The target was a carrier domain-containing protein from Paenibacillus mucilaginosus, and the sequence used may represent a single domain of it. Its binding site spanned helical and loop segments, where isoleucines and leucines lay among glutamates.

Target sequence: MTTAQLTELQQLAGAALGLPLEVQMALRPETDLRSHNLSSITAIELIIALEEHYGITVPEEELLIENVCTLARLEALVNRYVSD

Starting binder, a 94-residue minibinder: SEVIEKAKEALEVLNSMREEVKKEDDKELKRKLETIFDMLEDYLKKVMEEAEKGEGDEEELKKKTKSVEKYLIQAAIAYKQAQEKLAEEEEENQ

Co-folded model of the target and the binder:
Amino acid sequence: MTTAQLTELQQLAGAALGLPLEVQMALRPETDLRSHNLSSITAIELIIALEEHYGITVPEEELLIENVCTLARLEALVNRYVSD
Amino acid sequence: SEVIEKAKEALEVLNSMREEVKKEDDKELKRKLETIFDMLEDYLKKVMEEAEKGEGDEEELKKKTKSVEKYLIQAAIAYKQAQEKLAEEEEENQ
Repeated sequence: MTTAQLTELQQLAGAALGLPLEVQMALRPETDLRSHNLSSITAIELIIALEEHYGITVPEEELLIENVCTLARLEALVNRYVSD
Repeated sequence: SEVIEKAKEALEVLNSMREEVKKEDDKELKRKLETIFDMLEDYLKKVMEEAEKGEGDEEELKKKTKSVEKYLIQAAIAYKQAQEKLAEEEEENQ
């Protein structure tokens, strides 16, 4: 994960989860977002934000908290659906 | 309002799909779909609450409702494809 990708994912997660900027900037690729307001509702908002930002379509089977519970998993999700 | 009416329509579709999935014999598939339906229902209820209170941007709330409909359509397609694959396997074994 590049520094630019990390910053993008931090911004998307911070917006969807409603995180203070200090918390958003401190998120690491392995940080468990379930400790940072990740729920069924915010997981859906996060996936929708990924779709809009990256111009991708995420299939419904990915609507699981385990697929979005870290920035590393968000990167993996995006990489599965980008540029096809 | 238009948002609330759209959200109720999506909820009716969701409930119809729940009834169809209740008949599913594949326990793992049933459990996965029911989990997705629970998540989408919670989201729709939040959208309806915000619309009733006059909170949030109406256009953004409409987009959220359309996203739920998209995921419901995708779930219906995936379910149908799983059933078709099972039927094809049965034909090959005959």

The binder faced the site with its second helix, which included Met39 and Tyr43, and its third, which included Lys64, Lys70 and Tyr71. All structures and binding effects described here were computed rather than measured. Each design was made from, and compared with, the best so far, called the working design.

## Design 1: position 43

The first swap put phenylalanine in place of binder Tyr43, which lay against target Ile41, Ile44, Glu45 and Ile48. It was predicted to be beneficial and was kept. The ring retained these neighbours, although binder Gln74 lost its hydrogen bond to the backbone of target Val58. Shedding the hydroxyl probably suited this largely nonpolar patch.

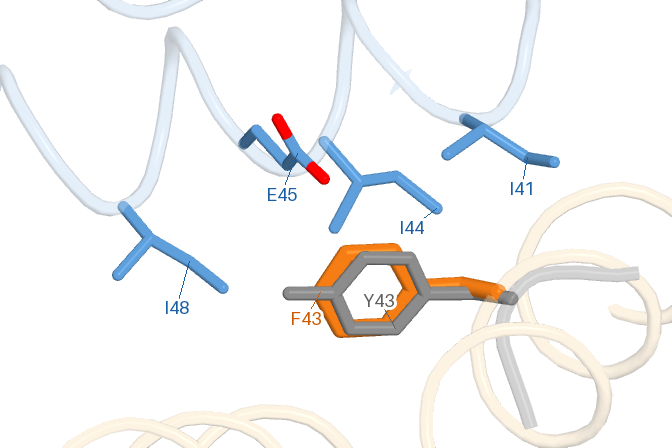
Phenylalanine (orange) in place of binder Tyr43 (gray), with target Ile41, Ile44, Glu45 and Ile48 (blue). Only one of the repeated predictions is pictured each time, with dashes for its possible hydrogen bonds; some don't hold up in repeat predictions, and the text doesn't count them.

## Design 2: position 67

Binder Ser67 rested on target Ile48. With tryptophan in its place, the modelled interaction got weaker, and serine stayed. The indole reached target Ile44, Ile48, Glu51 and Leu63 and hydrogen-bonded to Glu51. Binder Tyr71 gained a bond to the backbone of target Glu60, but both it and binder Lys70 lost Glu51, suggesting that the bulky ring displaced better partners.

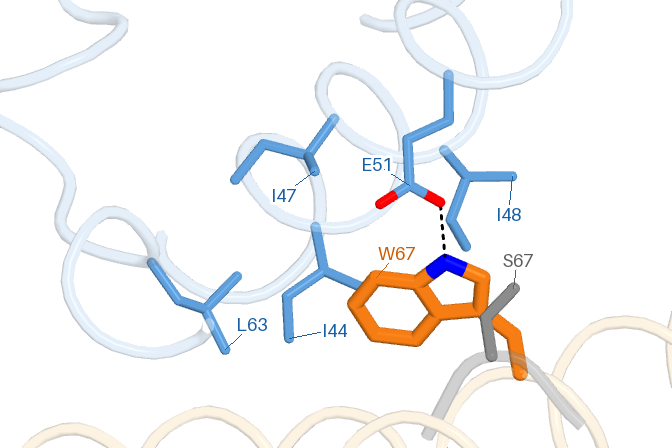
Tryptophan in place of binder Ser67, near target Ile44, Ile48, Glu51 and Leu63.

## Design 3: position 75

Aspartate was tried in place of binder Ala75, which touched target Glu60. The design scored far below the working design and was dropped. No reliable binding arrangement emerged, plausibly because the new carboxylate would be repelled by that of Glu60.

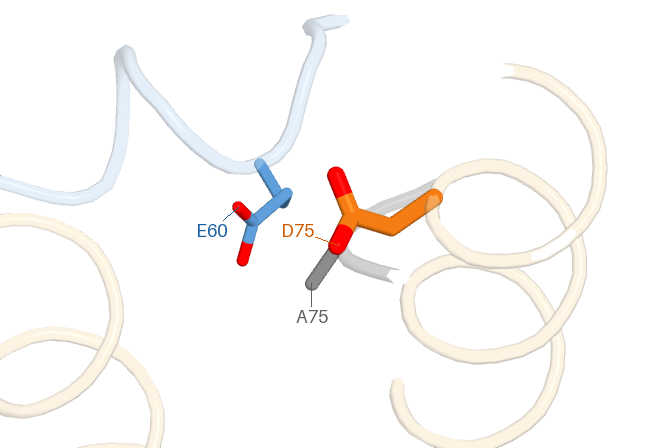
Aspartate in place of binder Ala75, beside target Glu60.

## Design 4: position 46

This design carried tyrosine in place of binder Lys46, a neighbour of target Ile41. The modelled interaction got stronger, and Tyr46 joined Phe43 in the working design. Tyrosine kept the Ile41 contact and added a hydrogen bond to target Glu45. A ring tipped with a hydroxyl seemed well matched to a spot where nonpolar and acidic side chains met.

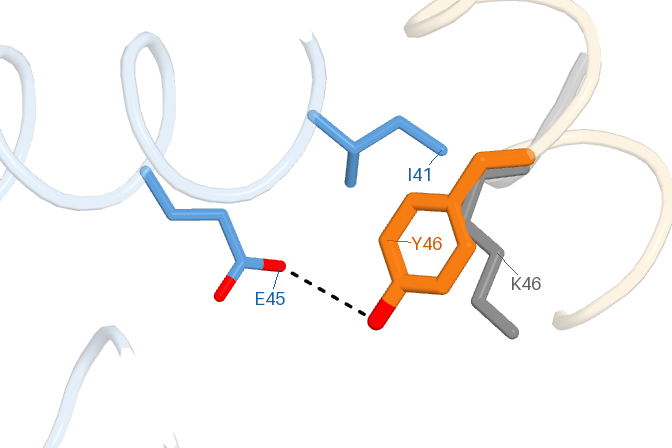
Tyrosine in place of binder Lys46, with target Ile41 and Glu45.

## Design 5: position 74

In the working design, binder Gln74 lay against target Glu60 and hydrogen-bonded to it. Arginine in its place was predicted to be strongly deleterious and was rejected. The complex could not be modelled with confidence. Although its charge complemented the glutamate, arginine may have been too long to fit beside this stretch of the target.

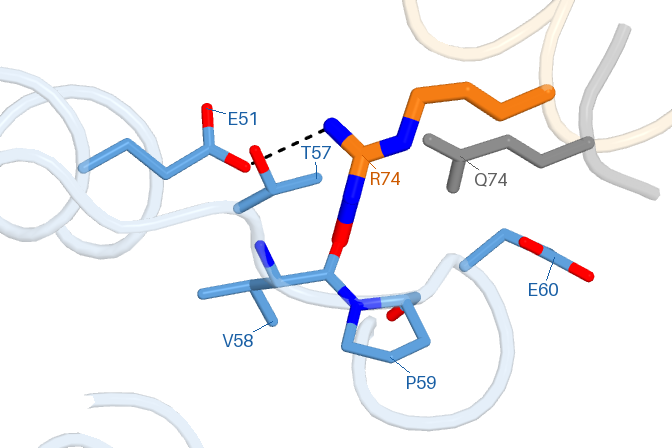
Arginine in place of binder Gln74, near target Glu51, Val58 and Glu60.

## Design 6: position 42

Tryptophan was introduced in place of binder Asp42, which only grazed target Ser40 and Ile41. The result scored far below the working design, so aspartate remained. No dependable placement of the binder was found, and the faint original contacts did not explain why.

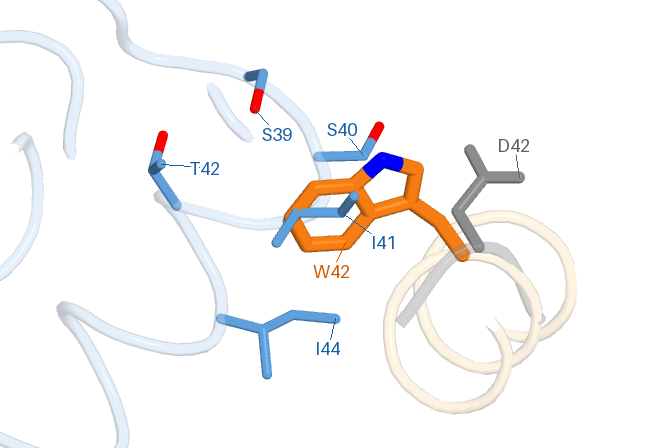
Tryptophan in place of binder Asp42, overlaid near target Ser40 and Ile41.

## Design 7: position 67

Tryptophan in place of binder Ser67, still adjacent to target Ile48, was next examined with Tyr46 present. The swap was predicted to be deleterious and was discarded. The indole made the same contacts as before, and binder Tyr71 reached target Pro59. However, binder Met39, Tyr46 and Lys70 lost, respectively, the contact with target Ile44, the hydrogen bond to Glu45 and the salt bridge with Glu51. The added bulk apparently unsettled both binder helices.

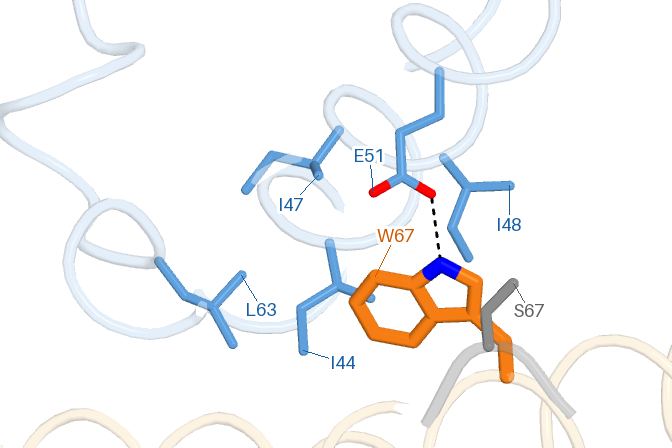
Tryptophan in place of binder Ser67, among target Ile44, Ile48, Glu51 and Leu63.

## Design 8: position 85

Glutamate went in place of binder Lys85, which had no lasting contact with the target. The swap was predicted to be neutral and was not adopted. Glutamate also stayed clear of the target, so the charge reversal was presumably too remote to matter.

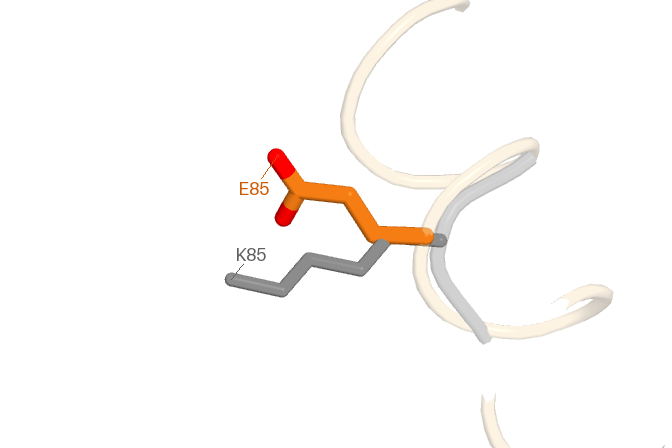
Glutamate in place of binder Lys85, with no target residue close enough to draw.

## Design 9: position 39

Binder Met39 nestled against target Ser40, Ile44 and Leu63. With arginine in its place, the design scored far below the working design and was set aside. The model gave no trustworthy complex. Burying a charged group among these mostly nonpolar neighbours would probably have been costly.

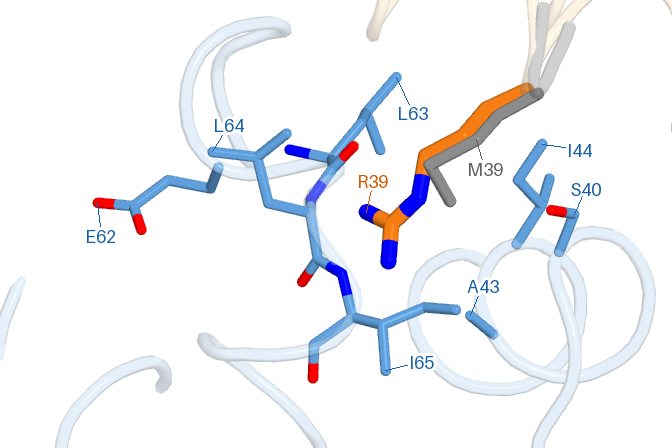
Arginine in place of binder Met39, overlaid near target Ser40, Ile44 and Leu63.

## Design 10: position 64

Here methionine stood in place of binder Lys64, the salt-bridge partner of target Glu45. The swap was predicted to be strongly deleterious, and lysine was retained. The binder's position became uncertain. Methionine has a similar reach but no charge, which suggested that the ion pair mattered.

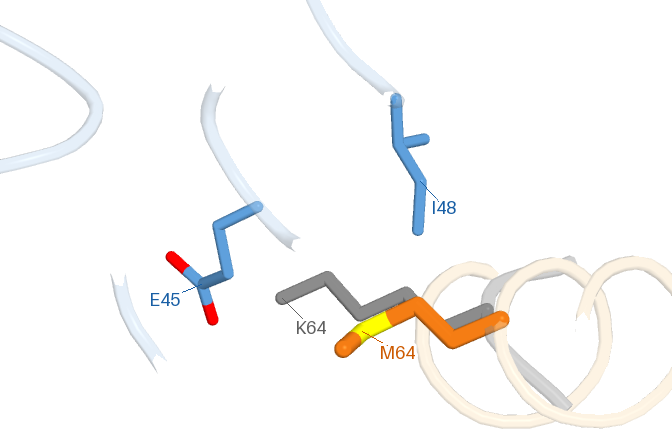
Methionine in place of binder Lys64, overlaid near target Glu45 and Ile48.

## Design 11: position 70

Binder Lys70 formed a salt bridge with target Glu51. Arginine in its place left the modelled interaction about as strong as before, and the working design stood. Arginine preserved the bridge, touched target Thr57 and hydrogen-bonded to the backbone of Val58, while binder Lys63 lost its bridge to target Glu52. These gains and losses may have cancelled.

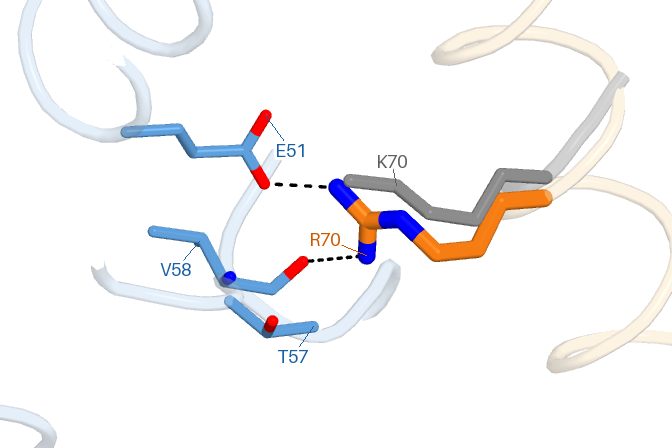
Arginine in place of binder Lys70, with target Glu51, Thr57 and Val58.

## Design 12: position 39

Isoleucine was tried in place of binder Met39, which contacted target Ser40, Ile44 and Leu63. This design scored far above the working design and replaced it. Isoleucine touched only Ile44. Elsewhere, binder Ile36 and Lys64 settled against target Glu60 and Glu45, respectively, and binder Thr35 left target Leu64. The contacts alone did not account for so large a gain, but a shorter, stiffer nonpolar side chain may have let the helix seat better.

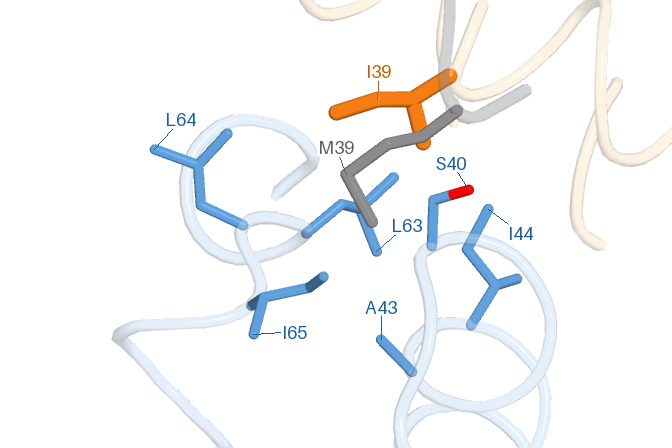
Isoleucine in place of binder Met39, near target Ser40, Ile44 and Leu63.

## Design 13: position 67

With Ile39 installed, tryptophan was again put in place of binder Ser67, next to target Ile48. The modelled interaction got much weaker, and the swap was rejected. Tryptophan touched target Ile44, Ile48 and Leu63 and bonded to Glu51, while binder Ile39 reached target Leu63. Binder Phe43 lost Ile48, however, and binder Tyr71 exchanged Glu51 for the backbone of target Glu60. In each background, the indole seemed to gain its contacts at its neighbours' expense.

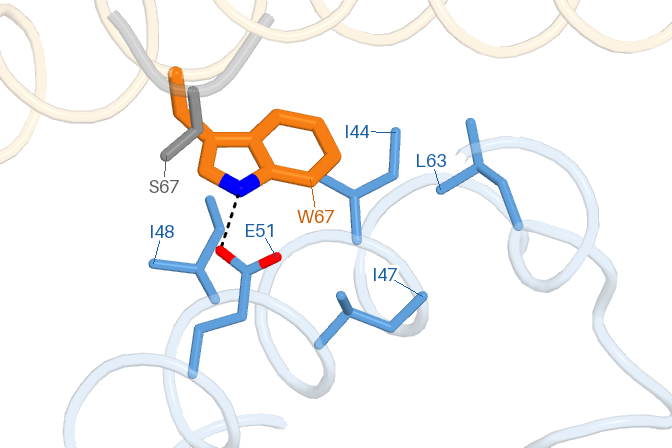
Tryptophan in place of binder Ser67, beside target Ile44, Ile48, Glu51 and Leu63.

## Design 14: position 71

Binder Tyr71 hydrogen-bonded to target Glu51 and lay against Glu51, Glu60 and Leu63. Lysine in its place was predicted to be strongly deleterious, so tyrosine stayed. Lysine formed a salt bridge with Glu51 and bonded to the backbone of target Val58, but the ring's packing was gone. Binder Lys32, Thr35 and Ile36 gained contacts, whereas binder Phe43 lost target Glu45 and Ile48, and binder Tyr46 lost its hydrogen bond. The aromatic ring had probably helped hold the interface in register.

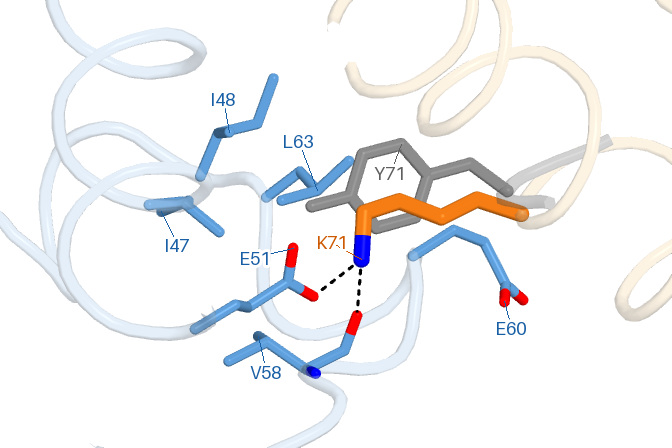
Lysine in place of binder Tyr71, with target Glu51, Val58, Glu60 and Leu63.

## Design 15: position 37

This swap put leucine in place of binder Phe37, which did not consistently touch the target. It scored about level with the working design and was not carried forward. Leucine made no persistent contact either, and one nonpolar residue appeared to serve as well as the other.

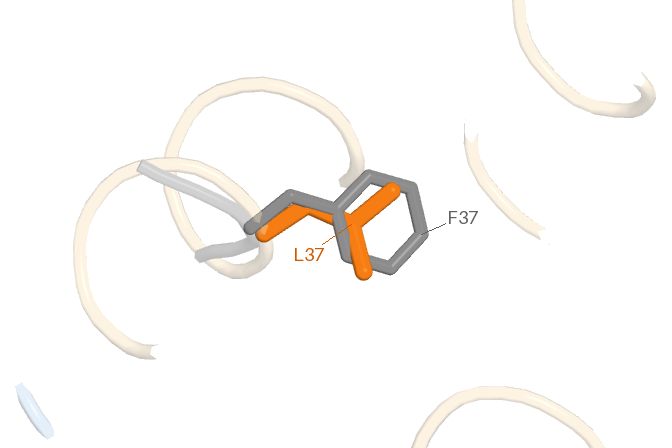
Leucine in place of binder Phe37, with no target residue within drawing range.

## Design 16: position 74

Arginine in place of binder Gln74 was revisited, with the glutamine now hydrogen-bonded to the backbone of target Val58. The design scored far below the working design and was dropped. Once more, no credible complex was obtained. Since arginine fared badly whichever partner glutamine had, its size or charge was the likelier cause than the loss of one particular bond.

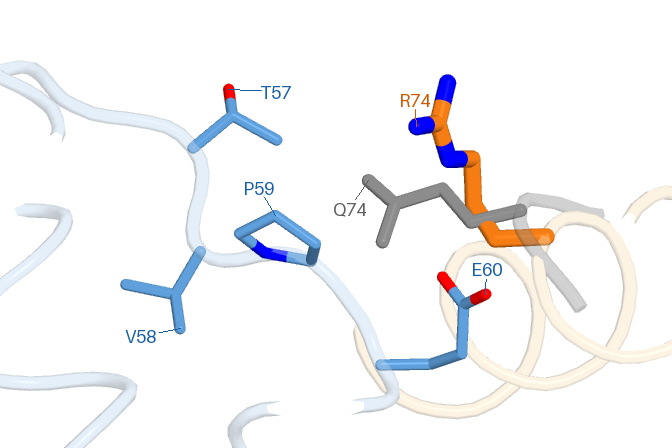
Arginine in place of binder Gln74, near target Thr57, Val58, Pro59 and Glu60.

## Design 17: position 70

Valine was tested in place of binder Lys70, which paired with target Glu51. The swap was predicted to be strongly deleterious and was not kept. The model could not place the binder reliably. Because arginine had been tolerated, the position probably needed a long, positively charged side chain, although valine's poor fit to helices may also have contributed.

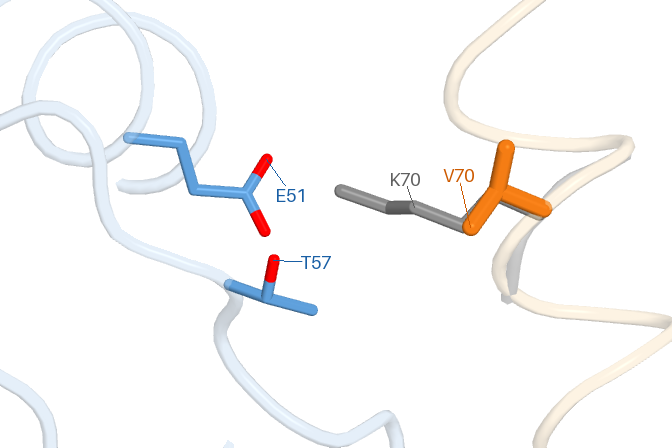
Valine in place of binder Lys70, overlaid near target Glu51 and Thr57.

## Design 18: position 42

Binder Asp42 just brushed target Ile41. With histidine in its place, the modelled interaction got much weaker, and aspartate was retained. The binder adopted a different orientation, in which histidine had no stable contact with the target. Both ring-bearing replacements had thus fared badly here, for reasons the contacts left unclear.

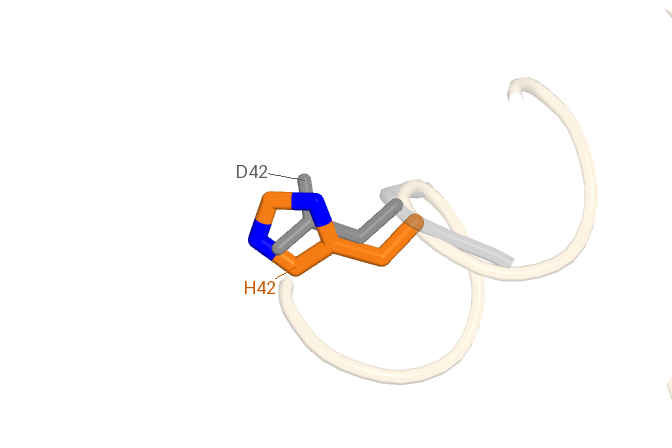
Histidine in place of binder Asp42, in an overlay with no target residue close enough to draw.

## The resulting binder

The best design overall was design 12, with phenylalanine in place of Tyr43, tyrosine in place of Lys46 and isoleucine in place of Met39. It scored far above the starting binder, and its interface was predicted with confidence.

Final sequence: SEVIEKAKEALEVLNSMREEVKKEDDKELKRKLETIFDILEDFLKYVMEEAEKGEGDEEELKKKTKSVEKYLIQAAIAYKQAQEKLAEEEEENQ

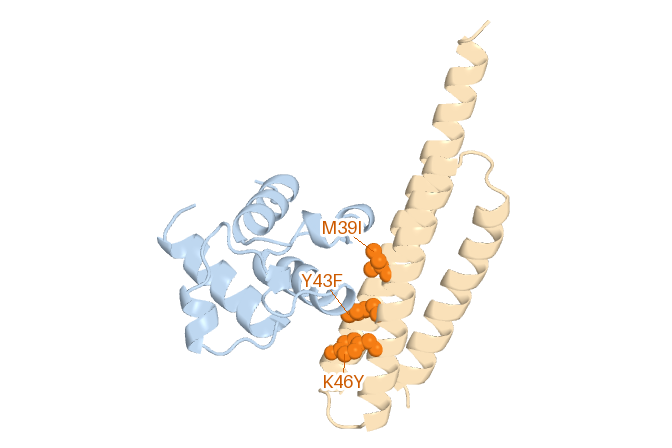
The final complex, with the target in pale blue, the binder in pale orange and the side chains changed from the start as orange spheres.

On the binder's second helix, the predictions favored nonpolar cover for the target's isoleucines: compact Ile39 against target Ile44, and Phe43 across target Ile41, Ile44, Glu45 and Ile48. At the edge of this patch, binder Tyr46 combined packing on Ile41 with a hydrogen bond to Glu45. Binder Ile36 and Leu40 also touched the target but were never varied.

On the third helix, the predictions favored positive charges opposite the glutamates, with binder Lys64 facing target Glu45 and lysine or arginine at binder position 70 facing Glu51. Binder Lys63 bridged to target Glu52, though it was not tested. The preferred binder also kept aromatic Tyr71 against target Glu51, Glu60 and Leu63, neutral Gln74 by the backbone of target Val58, and small residues at positions 67 and 75.

The predictions argued against arginine at binder positions 39 and 74, tryptophan at 67, lysine at 71, aspartate at 75, nonpolar replacements for Lys64 or Lys70, and tryptophan or histidine at 42. New contacts were not enough in themselves: the favored side chains suited their own patch of the target while leaving the main neighbouring interactions in place.